# Mutating a nanobody against a DUF3108 domain-containing protein

The target is a DUF3108 domain-containing protein from Gammaproteobacteria; the sequence used here may be only one domain of it. "DUF" marks a domain of unknown function. The binder is a nanobody of 117 residues. Both are numbered sequentially along the chains shown, so binder positions won't match the usual antibody schemes.

Target sequence: MTVTDIRPSLRHKALAASLFVAAGLLIGSAQAAEAEKAPAQHDDAKHEHRTLTPYDAVYKTSTSGLSIKLHRSLSLDENGDCRLTSDGKLLVAGISEVSVFSLEGDLIQPRSYVYQLSGPVSRRREVHFDEGSNVIRSLYKKEWYELPKTGDTLDRMSQQEQLRLSLLNDPTPRDDMLFHVADGRKVKEYRLVYKGEERLETPMGWVDTLHFERDHDDPERTSGVWIAPRWDYLMVRTVHIDDGKTTEANLISATLDGKPVSGTSS

Starting nanobody: EVQLVESGGGLVQPGGSLRLSCVGSGRGFGRYDVGWYRQAPGQEPEFLARIRQTDRTDYADSVKGRFTISRDLAKSTVYLQMDYLKPEDTAVYYCNALRPFWVSEAWGQGTQVTVSS

A structure prediction model produced every pose and every binding outcome below; nothing was measured.

The site mixes greasy and acidic surface. Leu107, Leu154, Met177, Leu178 and Phe179 of the target supply the greasy part, while Glu104, Asp106, Asp152, Asp170, Asp175 and Asp176 supply negative charge, with Arg174 as a positive exception. In the starting pose, the binder's CDR3 did most of the work. Phe101 sat against the greasy patch, Trp102 and Val103 lay alongside the 173–177 stretch, and Arg99 made a salt bridge with Asp106.

Each variant changed several residues of the parent, the best design so far, so effects can rarely be pinned on one mutation.

## Arg50→Tyr / Thr54→Ile / Phe101→Gly

In CDR2, Arg50 had no steady target contact and Thr54 packed against the target's Glu104. In CDR3, Phe101 packed against Leu107, Asp152, Leu154, Gln162 and Phe179, and its backbone paired with that of Leu178.

Our calculations indicated that Arg50→Tyr/Thr54→Ile/Phe101→Gly disfavored complex formation with the target, so the parent stayed. The model gave no reliable pose, hence no new contacts to read. Glycine has no side chain to fill the greasy patch, which probably hurt, though the CDR2 mutations may have contributed.

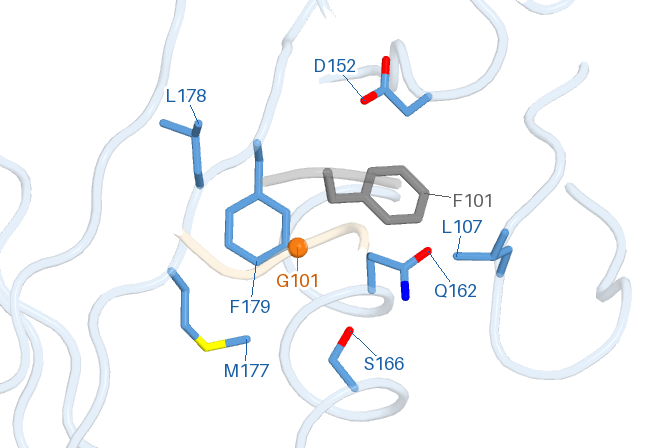
Close-up of Phe101→Gly, with the old side chain in gray, the new one in orange and target residues, including Leu107, Gln162 and Phe179, in blue. These views use one predicted model apiece and draw its polar contacts as dashes; some don't hold up in repeat predictions, and the text doesn't count them.

## Gly30→Gln / Val103→Leu

Gly30, in CDR1, had no steady target contact. Val103, in CDR3, packed against the target's Asp176 and Met177, and its backbone hydrogen-bonded to Asp175 and Asp176.

The interaction between the target and the Gly30→Gln/Val103→Leu variant was predicted to be essentially unaffected, and the parent was kept. The pose shifted. Gln30 gained a hydrogen bond to Glu48, while Leu103 kept the Asp176 backbone pairing, lost the Asp175 one, and packed against Asp176 and Leu178. Valine and leucine are both greasy, which may explain why the swap was tolerated.

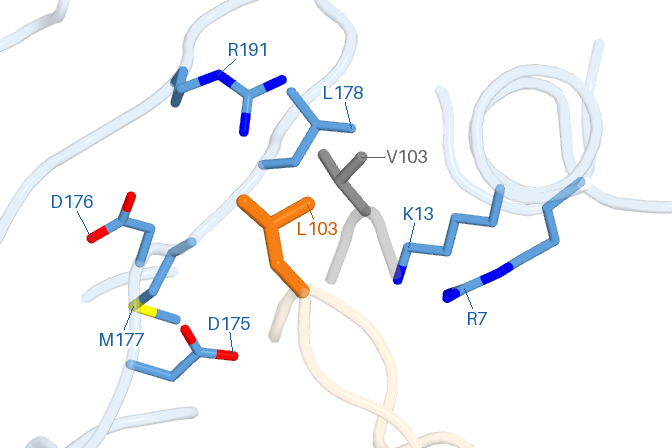
Close-up of Val103→Leu, showing the target's Asp175, Asp176, Met177 and Leu178 among its neighbors.

## Pro100→Ile / Phe101→Trp

Both positions are in CDR3. Pro100 packed against the target's Leu107, next to Phe101 with its greasy contacts and its backbone pairing to Leu178.

In silico, Pro100→Ile/Phe101→Trp should greatly lower affinity for the target, and the parent stood. Again no trustworthy pose emerged. Tryptophan is greasy and aromatic like phenylalanine but larger, so crowding is a plausible cause; the change at Pro100 could equally have mattered.

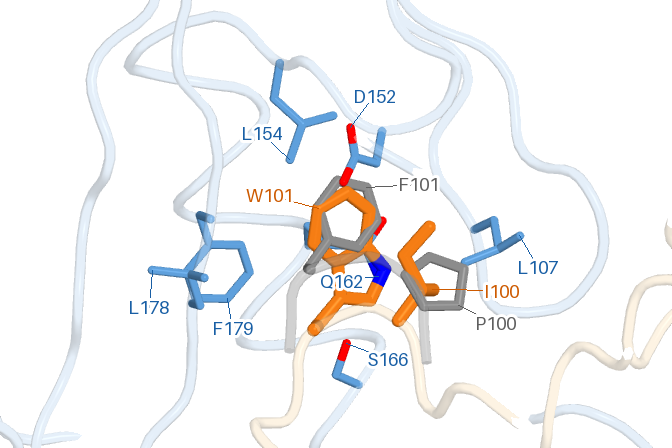
Close-up of Phe101→Trp and Pro100→Ile beside target residues including Leu107, Leu154 and Phe179.

## Asp58→Lys / Pro100→Ala

Asp58, in CDR2, had no steady target contact; Pro100 still packed against the target's Leu107.

Our calculations indicated that Asp58→Lys/Pro100→Ala was neutral toward complex formation with the target, and the parent carried on. In a shifted pose, Lys58 also lacked a steady contact, and Ala100 made only marginal contact with Leu107. The smaller alanine probably gave up some packing, but at little predicted cost.

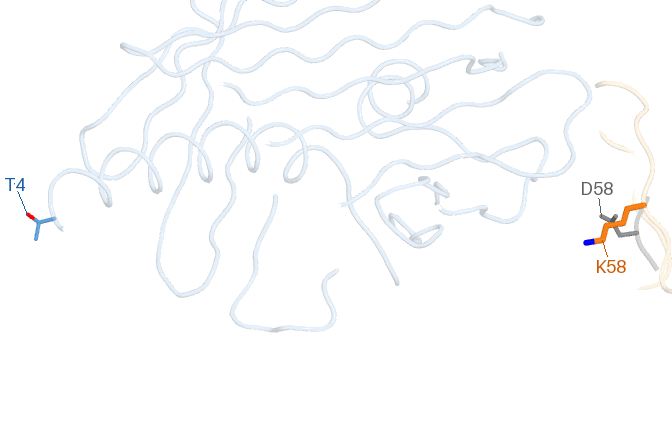
Close-up of Asp58→Lys, with the target's Thr4 drawn.

## Gly28→Arg / Gly30→Ser / Phe101→Tyr

In CDR1, Gly28 grazed the target's Glu48 and Gly30 had no steady contact. Phe101 held its usual place in the greasy patch.

The interaction between the target and the Gly28→Arg/Gly30→Ser/Phe101→Tyr variant was predicted to benefit, and all three mutations entered the new parent. The pose shifted. The side chain of Arg28 hydrogen-bonded to the backbone of Asn169, and its own backbone to Asp44. Ser30 packed against Asp44 and hydrogen-bonded to it. Tyr101 kept the phenylalanine's contacts and added a hydrogen bond to the backbone of Asp152. The new polar contacts in CDR1 likely helped, but the three contributions can't be separated.

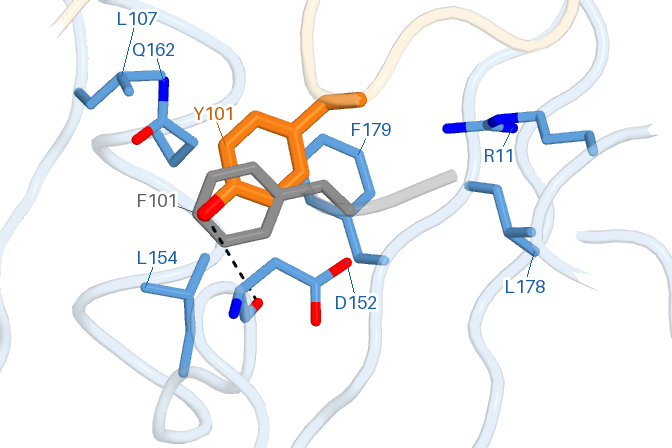
Close-up of Phe101→Tyr, with target residues including Leu107, Asp152, Leu154 and Phe179.

## Ser30→Pro / Arg99→Asn

Ser30 was the newly added CDR1 residue touching the target's Asp44. Arg99, in CDR3, now made salt bridges with both Asp106 and Asp170.

In silico, Ser30→Pro/Arg99→Asn should lower affinity for the target by a wide margin, so the parent was retained. There was no dependable pose to inspect. Asparagine is uncharged and cannot replace arginine's salt bridges, a likely part of the loss; proline's share is unknown.

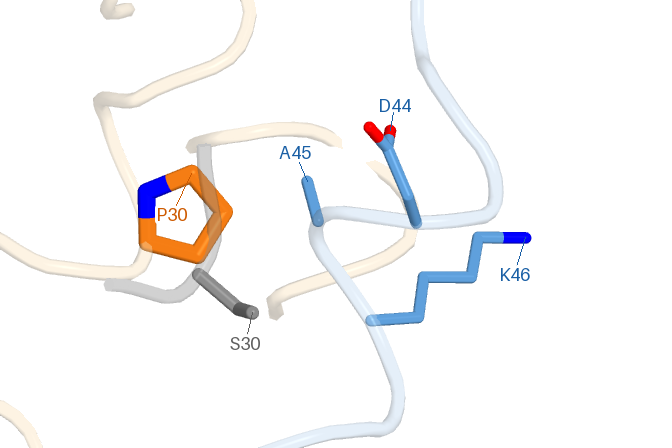
Close-up of Ser30→Pro near the target's Asp44, Ala45 and Lys46.

## Trp102→Tyr / Ser104→Asn

Trp102 packed broadly against the target's Ser166, Leu167, Asp170, Pro173, Asp175 and Met177. Ser104 hydrogen-bonded to Asp175 through both side chain and backbone.

Our calculations indicated that Trp102→Tyr/Ser104→Asn favored complex formation with the target, and both mutations were carried forward. Tyr102 touched only Ser166 and Met177, while Asn104 hydrogen-bonded to Asp175 and packed against it. As the pose shifted, the binder's Arg27 gained a salt bridge with Asp170 and packed against Arg174, despite the like charges. Arg31 lost its hydrogen bonds to Glu48 and Asn169, and Arg99 its salt bridge with Asp106. The smaller tyrosine may have made room for this rearrangement.

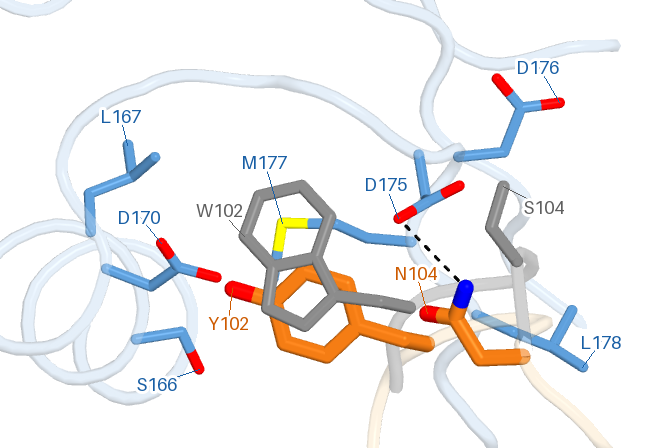
Close-up of Trp102→Tyr and Ser104→Asn, with the target's Ser166, Asp170, Asp175 and Met177 among the residues drawn.

## Arg31→Ser / Tyr101→Phe

In the new parent, Arg31 of CDR1 packed against the target's His49 and made a salt bridge with Asp106. Tyr101 sat in the greasy patch, no longer hydrogen-bonded to Asp152.

The interaction between the target and the Arg31→Ser/Tyr101→Phe variant was predicted to benefit, so it became the parent, with phenylalanine restored at 101. Ser31 had no steady target contact, and Phe101 kept every contact the tyrosine had made. Arg28 now also packed against Asp44, while Gln53 lost a hydrogen bond to Asp106. On balance, these contacts don't explain the gain.

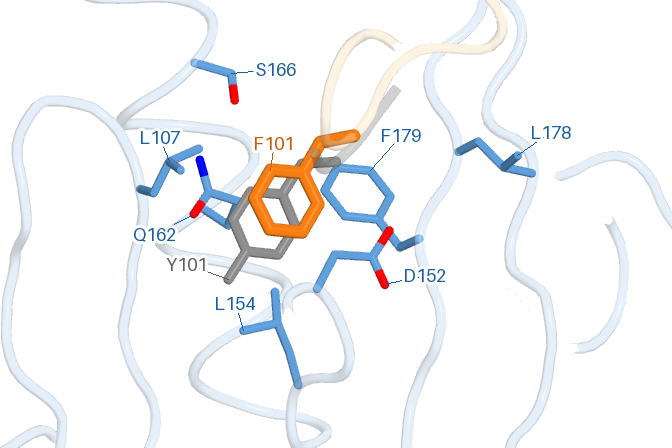
Close-up of Tyr101→Phe, with target residues including Leu107, Leu154, Gln162 and Phe179.

## Leu98→Phe / Arg99→Tyr / Phe101→Tyr

All three are in CDR3. Leu98 had no steady target contact, Arg99 made a salt bridge with the target's Asp170, and Phe101 filled the greasy patch.

In silico, Leu98→Phe/Arg99→Tyr/Phe101→Tyr should lower affinity for the target severely, and the parent was unchanged. The pose could not be trusted. Losing the positive charge at 99 is a reasonable suspect, since tyrosine can't form that salt bridge.

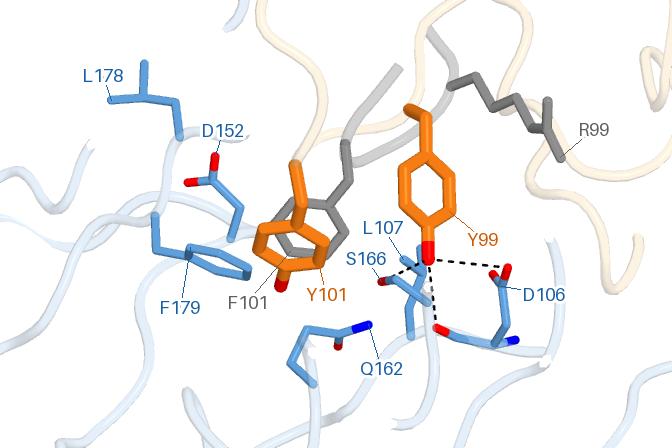
Close-up of Phe101→Tyr and Arg99→Tyr, with the target's Asp106, Leu107, Asp152 and Phe179 among the residues drawn.

## Arg28→Tyr / Arg52→Glu / Asn104→Phe

Arg28 packed against the target's Asp44 and Asp170, made a salt bridge with Asp170 and hydrogen-bonded to the backbone of Asn169. Arg52, in CDR2, only skimmed Gly151. Asn104 hydrogen-bonded to Asp175 and packed against it.

Our calculations indicated that Arg28→Tyr/Arg52→Glu/Asn104→Phe strongly disfavored complex formation with the target, and the parent remained. No credible pose was returned. The variant removed two positive charges and added a negative one facing a largely acidic site, which probably weighed against it.

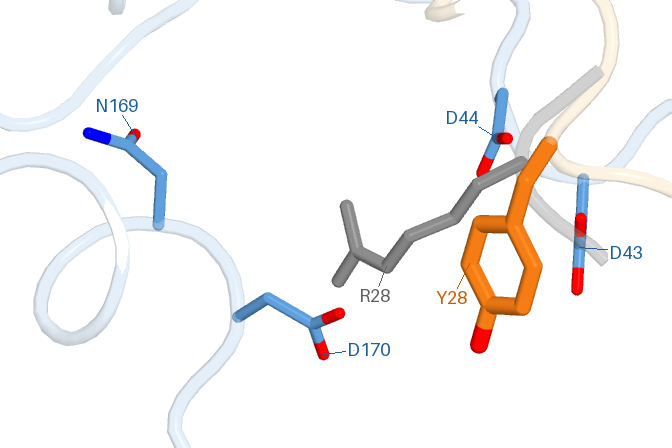
Close-up of Arg28→Tyr, the variant laid onto the earlier design's pose, with the target's Asp43, Asp44, Asn169 and Asp170.

## Arg27→Asp / Val103→Asn

Arg27, in CDR1, made a salt bridge with the target's Asp170 and packed against Arg174. Val103 packed against Asp176 and paired with it backbone to backbone.

The interaction between the target and the Arg27→Asp/Val103→Asn variant was predicted to suffer badly, leaving the parent in place. The model offered no firm pose. Aspartate at 27 would replace attraction to Asp170 with repulsion, a likely contributor, though polar asparagine at 103 may also have cost something.

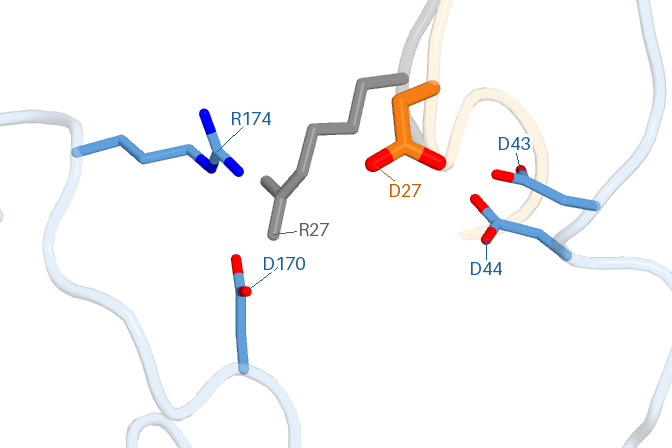
Close-up of Arg27→Asp, the variant laid onto the earlier design's pose, with the target's Asp43, Asp44, Asp170 and Arg174.

## Arg28→Asn / Tyr102→Trp

Arg28 still had its contacts with the target's Asp44, Asn169 and Asp170. Tyr102 packed against Ser166 and Met177.

In silico, Arg28→Asn/Tyr102→Trp should markedly lower affinity for the target, so the parent was kept. In the shifted pose, Asn28 barely reached Asn169, while Trp102 packed against Leu167, Asp170, Pro173, Asp175 and Met177. Arg27 no longer packed against Arg174. More contact at 102 did not rescue the variant; the lost Arg28 salt bridge, which uncharged asparagine can't replace, is a likely reason.

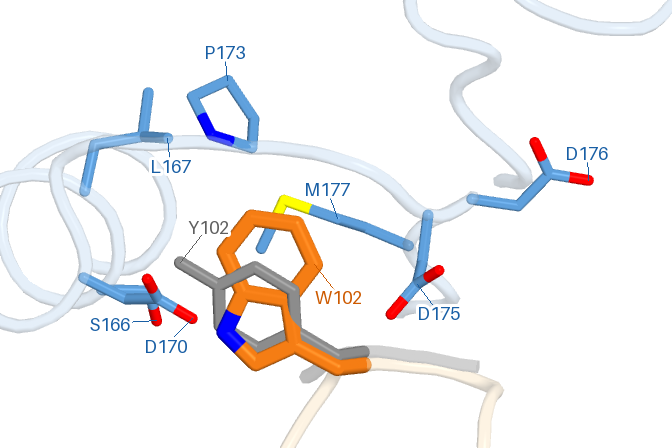
Close-up of Tyr102→Trp, with the target's Ser166, Asp170, Pro173 and Met177 among the residues drawn.

## Leu98→Asp / Phe101→Thr

Leu98 had no steady target contact; Phe101 retained its full set of greasy contacts and its backbone pairing with the target's Leu178.

Our calculations indicated that Leu98→Asp/Phe101→Thr heavily disfavored complex formation with the target, and the parent held. Thr101 kept the Leu178 pairing and gained a hydrogen bond to Ser166, but packed only against Gln162 and Phe179. Asp98 still had no steady contact. Threonine is probably too small and polar for the patch, although Asp98 may have done harm that the contacts don't show.

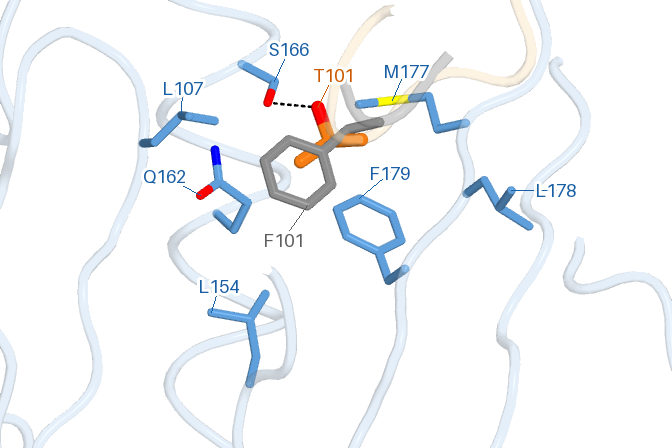
Close-up of Phe101→Thr, with the target's Leu107, Leu154, Ser166 and Phe179 among the residues drawn.

## Arg56→Asn / Leu98→Thr

Arg56, in CDR2, made a salt bridge with the target's Glu104. Leu98 again had no steady target contact.

The interaction between the target and the Arg56→Asn/Leu98→Thr variant was predicted to suffer greatly, and the parent stayed. With no secure pose, the new contacts are unknown. Uncharged asparagine can't keep the salt bridge with Glu104, which may account for part of the drop.

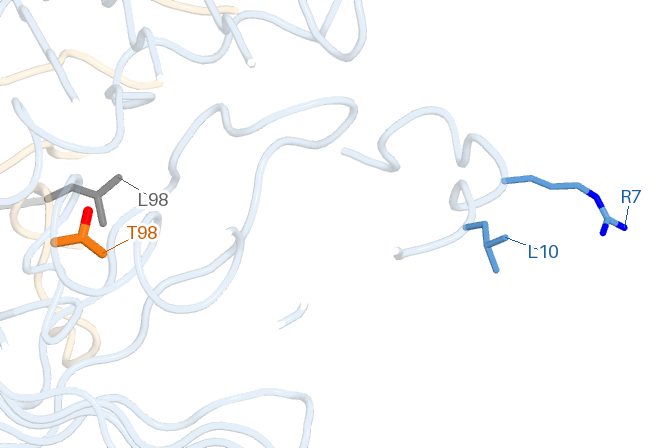
Close-up of Leu98→Thr, with the target's Arg7 and Leu10.

## Arg50→Tyr / Arg52→Tyr / Thr54→Arg

All three are in CDR2. Arg50 packed against the target's Ile6, Arg52 grazed Gly151, and Thr54 packed against Glu104.

In silico, Arg50→Tyr/Arg52→Tyr/Thr54→Arg should lower affinity for the target substantially, so the parent was not replaced. Arg54 did form a salt bridge with Glu104, but Arg56 lost its own. Tyr50 had no steady contact, Tyr52 just brushed Pro8, and the binder's Phe47 now packed against Pro8. The new salt bridge probably only substituted for the old one, while two positive charges were gone.

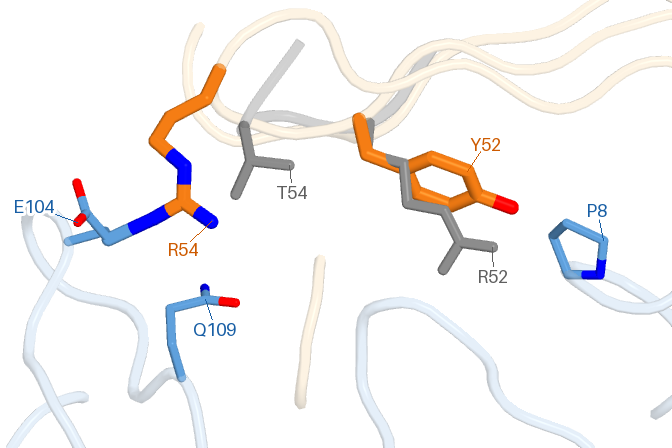
Close-up of Thr54→Arg and Arg52→Tyr, the old binder laid onto the new pose, with the target's Pro8, Glu104 and Gln109.

## The final design

The best design overall was the Arg31→Ser/Tyr101→Phe variant. Relative to the start, it carries Gly28→Arg, Gly30→Ser, Arg31→Ser, Trp102→Tyr and Ser104→Asn. It was predicted to bind far better than the starting nanobody, with a confident modelled interface.

Final nanobody: EVQLVESGGGLVQPGGSLRLSCVGSGRRFSSYDVGWYRQAPGQEPEFLARIRQTDRTDYADSVKGRFTISRDLAKSTVYLQMDYLKPEDTAVYYCNALRPFYVNEAWGQGTQVTVSS

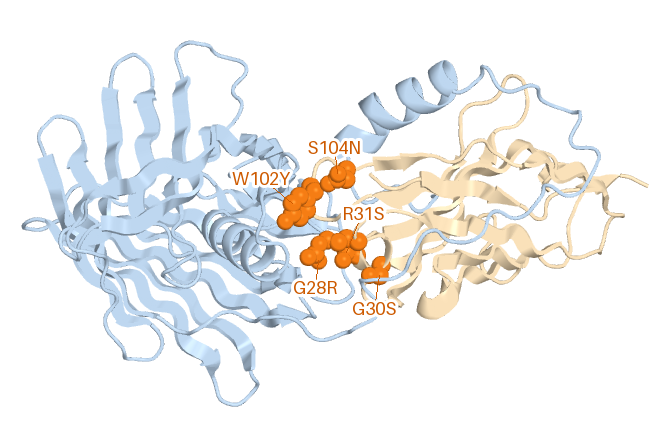
The whole final complex, with the target in pale blue, the binder in pale orange and the side chains that differ from the start as orange spheres.

## What this target wants from a binder

The predictions favor a flat, greasy aromatic at binder position 101, against the target's Leu107, Leu154 and Phe179. Variants with glycine, threonine or tryptophan there all fared worse. Phenylalanine and tyrosine both appeared in improved designs, so the choice between them is open.

Around that anchor, they favor positive charge facing the acids: Arg27, Arg28 and Arg99 toward Asp170, and Arg56 toward Glu104. Every variant that removed one of these was predicted to be far worse, though always alongside other mutations. Positive charge isn't useful everywhere, since Arg31 was replaced in an improved design.

At 102, tyrosine looks preferable to tryptophan: the swap accompanied a gain and its reversal a large loss. Asn104 suits Asp175, and a greasy valine or leucine seems acceptable at 103. Ser30 came in with a gain, while proline there accompanied a large loss. Position 100 tolerated alanine alongside Asp58→Lys.

Leu98 is best left alone: phenylalanine, aspartate and threonine all appeared in much weaker predicted variants, although it has no steady target contact and its partners may share the blame. Above all, the predictions advise against shrinking or enlarging the residue at 101, stripping arginines that face acids, and judging a mutation by its number of contacts alone.